Researcher: The target is a FeS cluster biogenesis domain-containing protein from Clostridiaceae, or possibly one domain of it, and the binder is an antibody Fv.

Target sequence: MNITIEDKALSYAREKEGDFVVRTISAPGGCFSMDVREITVEFIKDFKVNEKIFNSYSYKEINVFIEKGLEIKDDEVLIYQKAKLPFIGERFGSKGVSVKYL

Starting design: VH: QVQLVQSGAEVKKPGASVKVSCKASGYIFTRYEINWMRQAPGQGLEWMGWISGYNGGTTYADKFQGRVTFTLDTSISTAYMELSRLRSDDTAVYYCARLNIVQNYALDYWGQGTLVTVSS VL: DVVMTQSPLSLPVTLGQPASISCRSSQSLQKLPGLQLLHWYLQKPGQSPQLLIYLADNRESGVPDRFSGSGSGTDFTLKISRVEAEDVGVYYCMQNLHSPYTFGQGTKLEIK

In silico complex, binder last:
């Protein structure tokens, strides 16, 4: 597994001293029976990882925790900083990670 | 420290609506989902659905689809459940609980319950 | 919907004796090897449910060691090694791998 953090996100993580957490959240699915899930990347200070739920990785001394059971394209994950939205702070995303439906 | 405090008991007539509140404290409200359950007198637990503190997304159990609405007020860390067109078999204790997908995948903290009585 | 079947539904036990409760699901509750989305709750008389065991076999903080959980796939067990008076109540298994989330019917534990 190759983890890469985009320079903007890496600088943010060093400055604010925290971890990236890649996990699923519930998505507004409406008409589709409705346990629709999407991937989010959160920046969390002092994350208490549960290793039954997350795999632990690092890139240049920044921790990246990825929820188990997700699909990883080409064994590579990129963490990057998203554009801001009104009334929402710094946002992050991932490439190479997707939900595996059972 | 994690605490969910629900609004008080309600008595309603058939056809009315009820809105139950669930105020959370001791954790980052927008990081977790709130699930709603009910328990009719002498019966087991029934899941009604959830609302995400992260994005306001909802899922309703099919049985309640069209009658129940979950909402949030994130400024006061409060979730709401509104059940409309009440009938006598909606008499139950209604619970909110936090789903902790981050640590245990479980409903790890529950509110104290709100009795809703629907009677003529 | 995933049906959760508990056995027995009524469990009279003598103080200090062991107790065992079975929960069977109509579909596998395994999300991953070693990760079963099956949880146990105790509802003491007049109280809200409280989490006892999460992910089949993990004891929640503050829960006495006499409680243990086991199982995988579709068959799960809650055991109490020595029943105490404070263990009286209704025990529920619950799954949240498949939507809608479902509970077992409950097992009422009583001291005889």
């Amino acid at each position: 597994m190759n983890i890469t953090i985009e320079d903007k996100a890496l600088s943010y993580a060093r400055e604010k001293e925290g971890d990236f957490v890649v996990r699923t959240i519930s998505a507004p699915g409406g008409c589709f029976s409705m346990d629709v899930r999407e991937i989010t990347v959160e920046f969390i200070k002092d994350f208490k990882v549960n290793e039954k739920i997350f795999n632990s990785y690092s890139y240049k001394e920044i921790n990246v925790f990825i929820e188990k059971g997700l699909e990883i394209k080409d064994d590579e994950v990129l963490i990057y900083q998203k554009a801001k939205l009104p009334f929402i702070g710094e946002r992050f995303g991932s490439k190479g990670v997707s939900v595996k439906y059972l | 420290q994690v605490q969910l405090v629900q609004s008080g008991a309600e008595v309603k007539k058939p056809g009315a609506s009820v809105k139950v509140s669930c105020k959370a404290s001791g954790y980052i409200f927008t990081r977790y989902e709130i699930n709603w359950m009910r328990q009719a007198p002498g019966q087991g637990l029934e899941w009604m659905g959830w609302i995400s503190g992260y994005n306001g997304g909802t899922t309703y159990a099919d049985k309640f689809q069209g009658r129940v609405t979950f909402t949030l007020d994130t400024s006061i860390s409060t979730a709401y459940m509104e059940l409309s067109r009440l009938r006598s078999d909606d008499t139950a204790v209604y619970y909110c609980a936090r789903l902790n997908i981050v640590q245990n995948y479980a409903l790890d903290y529950w509110g104290q319950g709100t009795l809703v009585t629907v009677s003529s | 919907d995933v049906v959760m079947t508990q056995s027995p539904l009524s469990l009279p036990v003598t103080l200090g004796q062991p107790a065992s409760i079975s929960c069977r699901s109509s579909q596998s509750l395994q999300k991953l090897p070693g990760l079963q989305l099956l949880h146990w709750y105790l509802q003491k008389p007049g109280q809200s449910p409280q989490l006892l065991i999460y992910l089949a076999d993990n004891r929640e903080s503050g829960v006495p060691d006499r409680f243990s959980g086991s199982g995988s796939g579709t068959d799960f067990t809650l055991k109490i090694s020595r029943v105490e008076a404070e263990d009286v109540g209704v025990y529920y298994c619950m799954q949240n791998l498949h939507s809608p989330y479902t509970f077992g019917q409950g097992t009422k534990l009583e001291i005889k």

Where does the antibody sit?

Modeller: On a patch of strands and loops. Numbering sequentially along each chain, VH covers the target's Arg23, Glu42, Ile44 and Phe47 and the stretch around Ser26, while VL meets its Lys52, Lys68 and Gly69. Every structure and outcome here is a computed prediction, with no assay behind it.

Researcher: The first trial is VH Y54F. This CDR-H2 tyrosine rests on target Ile25 and hydrogen-bonds to Thr40. Does the edit improve binding?

Modeller: No, predicted binding stays about the same. Phenylalanine keeps the Ile25 contact without the hydrogen bond, so the hydroxyl seems dispensable. Only improvements enter the parent sequence, the best design so far, so tyrosine stays.

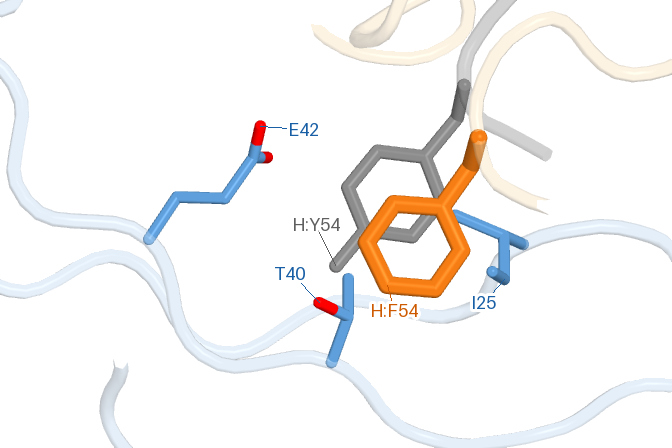
VH Y54F, with the old side chain in gray, the new one in orange, and target Ile25, Thr40 and Glu42 in blue. Each close-up shows one of several predicted models, with close polar atoms joined by dashes; the text follows the consensus of the predictions, so the two can differ.

Researcher: In CDR-H3, VH Ile101 only grazes target Arg23, Thr24, Arg37 and Ile53. Does I101S reduce affinity?

Modeller: No, predicted affinity increases, and the edit is carried forward. Serine hydrogen-bonds to Arg23. A small polar group probably suits these charged surroundings better than a loosely fitted hydrocarbon.

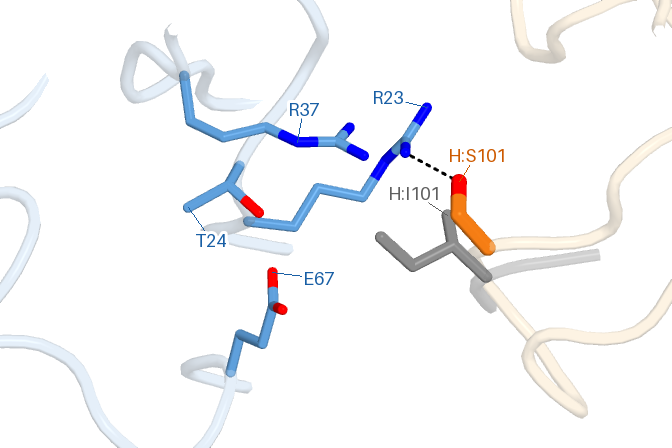
VH I101S with target Arg23, Thr24, Arg37 and Glu67.

Researcher: VL Asn58, in CDR-L2, is now in faint contact with target Lys52. What is the impact of N58D?

Modeller: Computed binding strength increases, so N58D joins the parent sequence. Aspartate forms a salt bridge with Lys52, and VL Leu55 gains packing and a backbone hydrogen bond there. Enclosing the lysine probably outweighs the loss of VH Tyr54's bond to target Thr40.

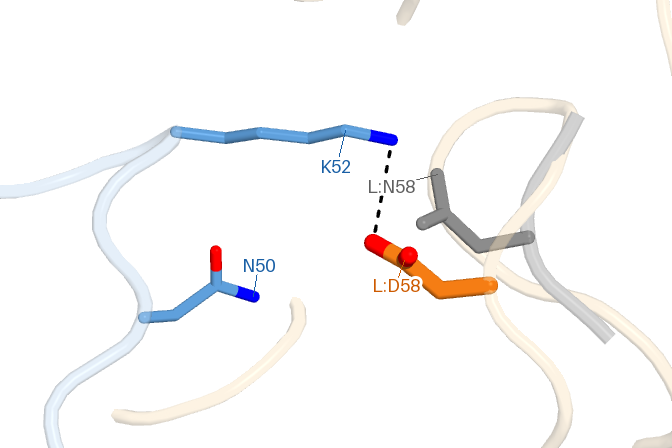
VL N58D with target Asn50 and Lys52.

Researcher: VL Tyr101, in CDR-L3, has no lasting contact with the target. How does Y101T stack up against the parent sequence?

Modeller: Roughly level in the prediction, so it is not kept. Threonine makes no lasting contact either, which suggests the position contributes little to the interface.

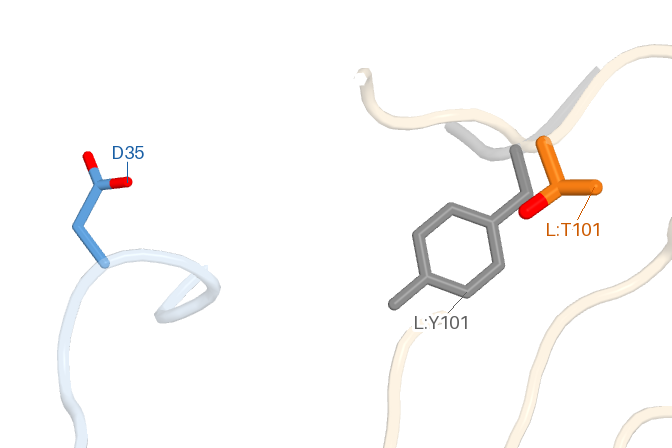
VL Y101T with target Asp35.

Researcher: VH Asn100, in CDR-H3, also lacks a regular partner on the target. Does N100D make the antibody bind better?

Modeller: No, it is predicted to bind worse, and asparagine stays. Aspartate finds no partner either, so the contacts do not explain the drop. An unpaired charge might unsettle the loop.

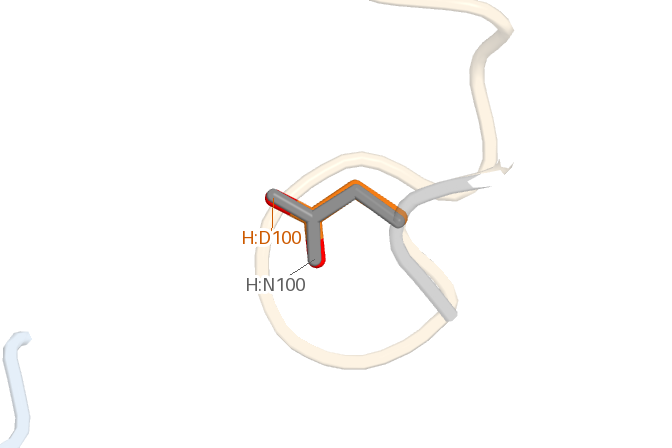
VH N100D, with no target residue near enough to draw.

Researcher: Along that loop, VH Gln103 lies against target Lys48 and hydrogen-bonds to its backbone, while its own backbone bonds to target Asn50. Does Q103E reduce affinity?

Modeller: No, modelled affinity seems steady, and the parent sequence stands. Glutamate retains only the Asn50 bond. Its negative charge near a lysine may offset the lost contacts, or those contacts may matter little.

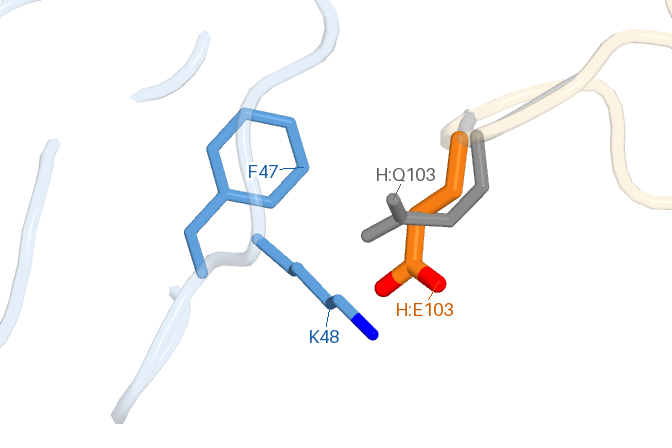
VH Q103E with target Phe47 and Lys48.

Researcher: VL Leu35, in CDR-L1, leans on target Lys52. What does L35F do to binding strength?

Modeller: Predicted binding strength decreases, so leucine remains. Phenylalanine touches both Lys52 and Ile53, and VL Asp58 also settles against Lys52. Added contacts do not account for a loss, though the rigid ring may fit awkwardly.

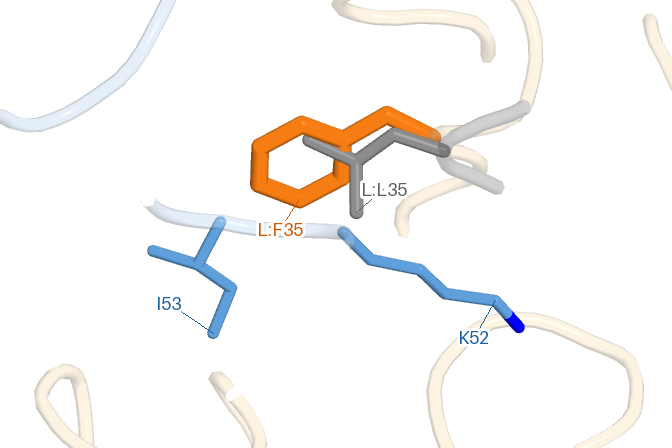
VL L35F with target Lys52 and Ile53.

Researcher: VH Gly57, in CDR-H2, just brushes target Pro28. How does G57I compare with the parent sequence?

Modeller: About level in computed binding, and it is set aside. Isoleucine covers target Ser26, Ala27 and Pro28, but VH Asn55 comes off Pro28 and VH Tyr105 loses its hydrogen bond to target Glu67. The gains and losses may cancel.

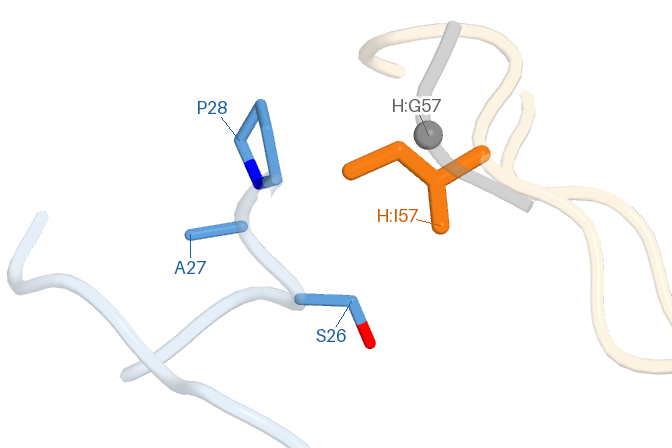
VH G57I with target Ser26, Ala27 and Pro28.

Researcher: VH Val102, in CDR-H3, sits against target Arg23 and Phe47. Does V102N improve binding?

Modeller: No, predicted binding is worse, and the edit is dropped. Asparagine keeps both contacts and adds a hydrogen bond to Arg23. That bond probably fails to repay the cost of stripping water from an amide beside Phe47.

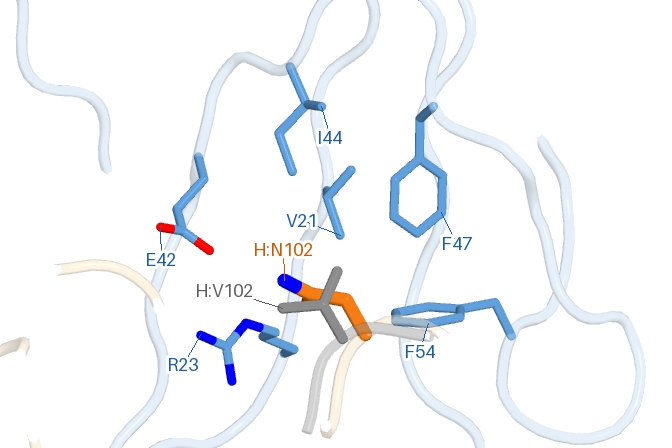
VH V102N with target Val21, Arg23, Glu42, Ile44, Phe47 and Phe54.

Researcher: Consider VH R31I + VL L35Y. VH Arg31, in CDR-H1, touches target Glu42 and Ile44, forms a salt bridge with Glu42, and bonds through its backbone to Arg23. VL Leu35 rests on target Lys52. Does the pair reduce affinity?

Modeller: Yes, predicted affinity falls sharply, and neither edit is kept. Isoleucine holds the backbone bond and Ile44 but loses Glu42, while tyrosine touches target Lys52 and Ile53. VL Lys31 comes close to the like-charged target Arg37, VH Tyr105 loses its bond to target Glu67, and VL Leu32 leaves target Gly69. Poorer charge pairing and another ring at VL 35 could both contribute, in unknown shares.

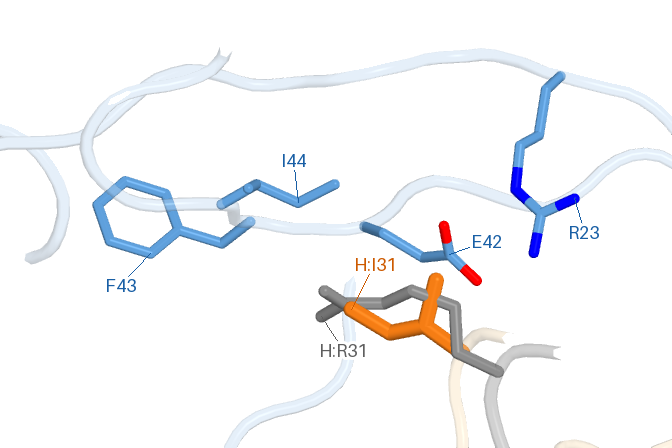
VH R31I with target Arg23, Glu42, Phe43 and Ile44.

Researcher: Back at VH Gly57, with its light touch on target Pro28, what is the impact of G57R?

Modeller: Modelled binding strength is essentially unaffected, so the parent sequence holds. Arginine lies along target Ser26, Ala27 and Pro28 and hydrogen-bonds to the Ala27 backbone. VH Tyr105 again loses its bond to target Glu67, perhaps offsetting the gain.

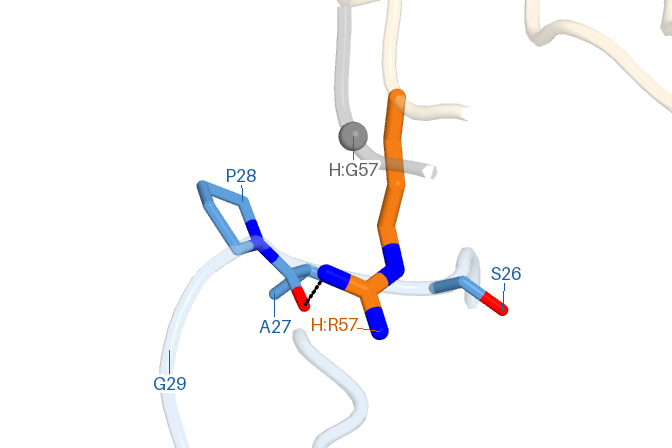
VH G57R with target Ser26, Ala27, Pro28 and Gly29.

Researcher: VH Glu33, in CDR-H1, scarcely reaches target Ser26. How does E33S stack up?

Modeller: Roughly level with the parent sequence in predicted binding, and it is not adopted. Serine has no stable contact, and the antibody shifts. VH Trp50 meets target Ala27, and VH Tyr54 touches and hydrogen-bonds to target Glu38, while VH Asn55 lets go of target Ser26 and Pro28. This looks like an even exchange.

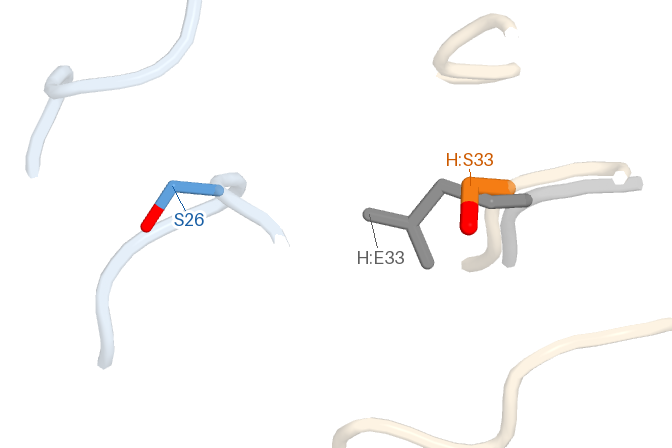
VH E33S with target Ser26.

Researcher: VH R31K + E33A replaces both that glutamate near target Ser26 and the arginine contacting target Arg23, Glu42 and Ile44. Does it bind better?

Modeller: No, it is predicted to bind worse, so both edits are left out. Lysine keeps the Arg23 backbone bond and touches Glu42, but loses the salt bridge and Ile44. Alanine makes no lasting contact. The antibody shifts, bringing VH Trp50 onto target Ala27 and VH Leu99 onto Ala27 and Pro28, while VH Asn55 loses the same contacts as before. Since serine is tolerated at VH 33, losing arginine is a plausible cause, but neither edit is tested alone.

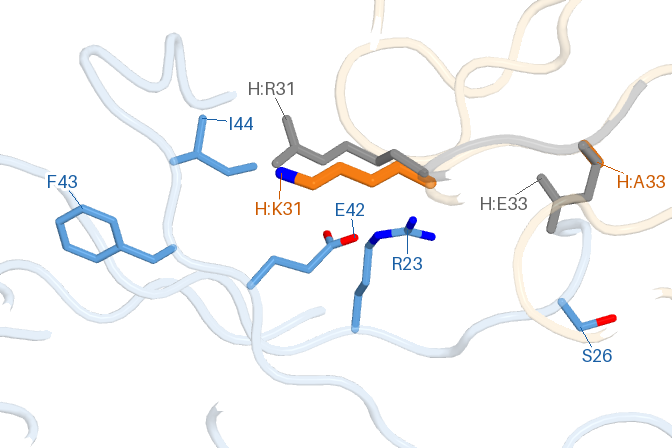
VH R31K + E33A with target Arg23, Ser26, Glu42, Phe43 and Ile44.

Researcher: VH Q103I replaces the glutamine that engages target Lys48 and Asn50. Does it reduce affinity?

Modeller: Yes, computed affinity decreases, and glutamine stays. Isoleucine keeps only the Asn50 backbone bond, VL Lys31 approaches target Arg37, and VH Asn55 leaves target Pro28. Glutamate gives up the same Lys48 contacts without penalty, so the cost may come from a nonpolar group in a polar spot, or from the like charges drawing together.

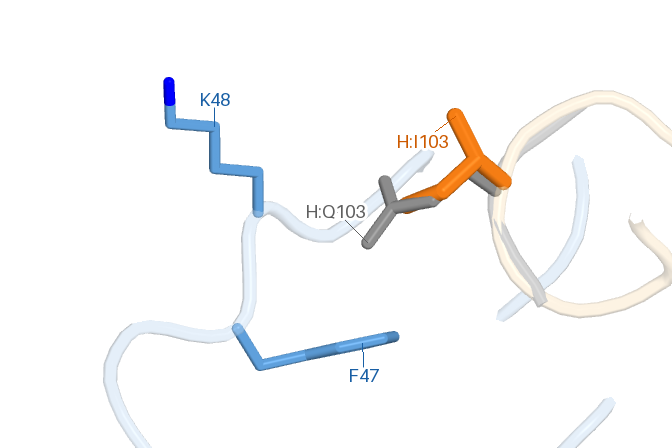
VH Q103I with target Phe47 and Lys48.

Researcher: VH G57Y + V102Y changes the glycine skimming target Pro28 and the valine against target Arg23 and Phe47. What is the impact?

Modeller: Predicted binding strength increases, and both edits enter the parent sequence. VH Tyr57 covers target Ser26, Ala27 and Pro28. VH Tyr102 spans target Val21, Arg23, Glu42, Ile44 and Phe47, hydrogen-bonding to Arg23 and Glu42. Meanwhile VH Arg31 loses its salt bridge, VH Asn55 its Pro28 contact, and VH Tyr105 its bond to target Glu67. A ring with a polar tip plausibly suits the mixed nonpolar and charged patch around VH 102, but neither edit can take sole credit.

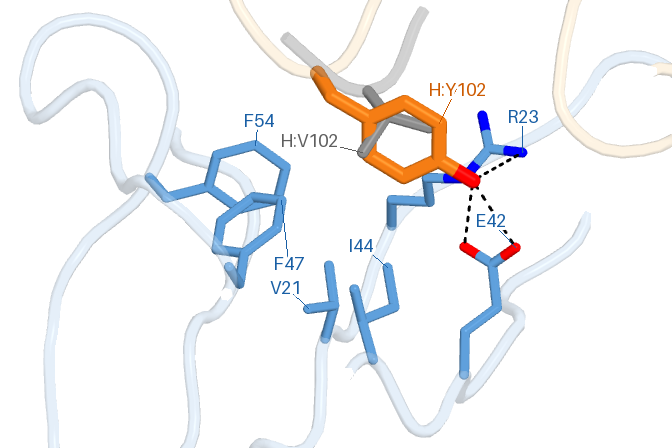
VH V102Y with target Val21, Arg23, Glu42, Ile44, Phe47 and Phe54.

Researcher: VH Tyr102 now fills that patch, bonded to target Arg23 and Glu42. How does Y102N compare with the parent sequence?

Modeller: Behind it in the prediction, so tyrosine remains. Asparagine touches only target Arg23 and Phe47, with a hydrogen bond to Arg23, and VH Ser101 loses its own bond there. The VH Arg31 salt bridge and VH Tyr105 hydrogen bond return, but apparently cannot replace the ring's broad coverage.

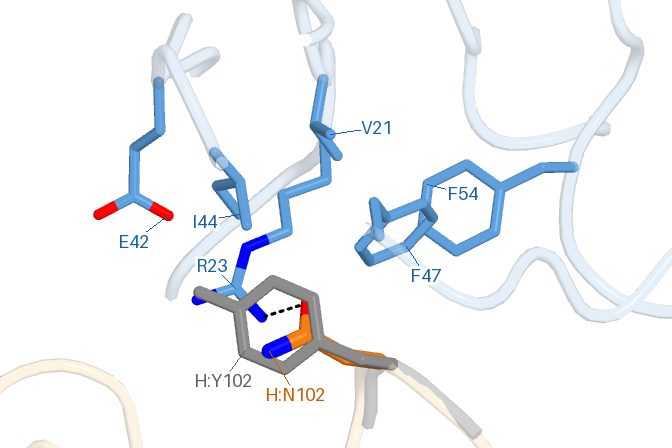
VH Y102N with target Val21, Arg23, Glu42, Ile44, Phe47 and Phe54.

Researcher: VH Tyr57 lies over target Ser26, Ala27 and Pro28. Does Y57F improve binding?

Modeller: No, predicted binding stays about the same, and tyrosine is retained. Phenylalanine keeps Ala27 and Pro28 but not Ser26, suggesting that the hydroxyl adds little.

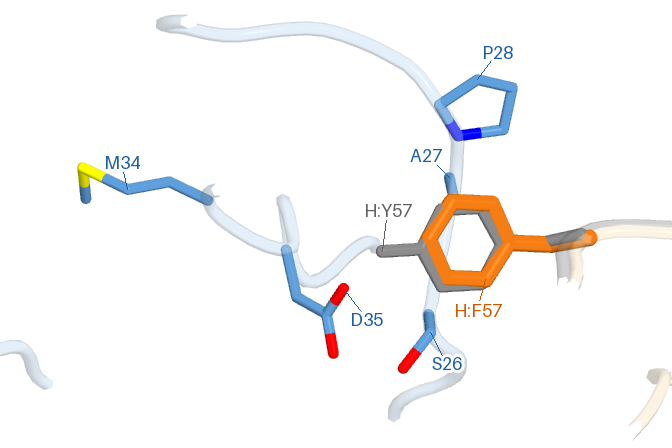
VH Y57F with target Ser26, Ala27, Pro28, Met34 and Asp35.

Researcher: Which design ranks best overall?

Modeller: The one carrying VH G57Y + I101S + V102Y and VL N58D. It is predicted to bind far better than the starting design, and its interface is modelled with confidence.

Final design: VH: QVQLVQSGAEVKKPGASVKVSCKASGYIFTRYEINWMRQAPGQGLEWMGWISGYNGYTTYADKFQGRVTFTLDTSISTAYMELSRLRSDDTAVYYCARLNSYQNYALDYWGQGTLVTVSS VL: DVVMTQSPLSLPVTLGQPASISCRSSQSLQKLPGLQLLHWYLQKPGQSPQLLIYLADDRESGVPDRFSGSGSGTDFTLKISRVEAEDVGVYYCMQNLHSPYTFGQGTKLEIK

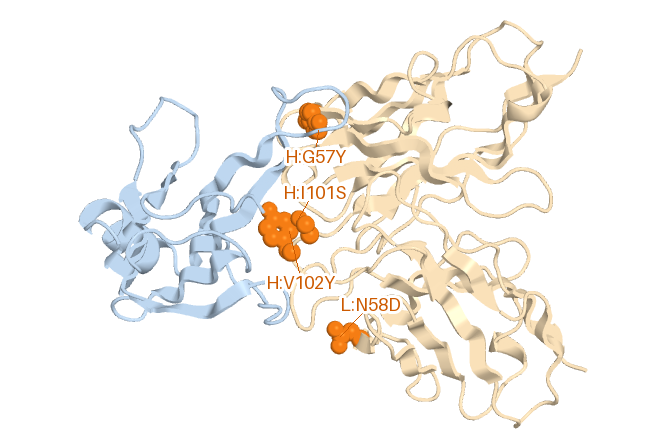
The whole final complex, with the target in pale blue, the binder in pale orange, and side chains that differ from the start as orange spheres.

Researcher: What does this target want from a binder?

Modeller: The predictions favor a small hydrogen-bonding residue at VH 101 for target Arg23, and an acid at VL 58 that joins VL Asp57 around target Lys52. They favor tyrosines at VH 102 and VH 57 together, one over the target's Val21, Arg23, Glu42, Ile44 and Phe47, the other over its Ala27 and Pro28, where phenylalanine serves about equally. They also support keeping a polar side chain at VH 103, leucine at VL 35 and probably arginine at VH 31. VH 54 tolerates phenylalanine, VH 33 serine and VL 101 threonine.

They disfavor aspartate at VH 100, asparagine at VH 102, isoleucine at VH 103, and phenylalanine, perhaps any aromatic ring, at VL 35. Extra contacts alone do not ensure better predicted binding: the favored side chains appear to match the charge, polarity and shape of the surface they meet.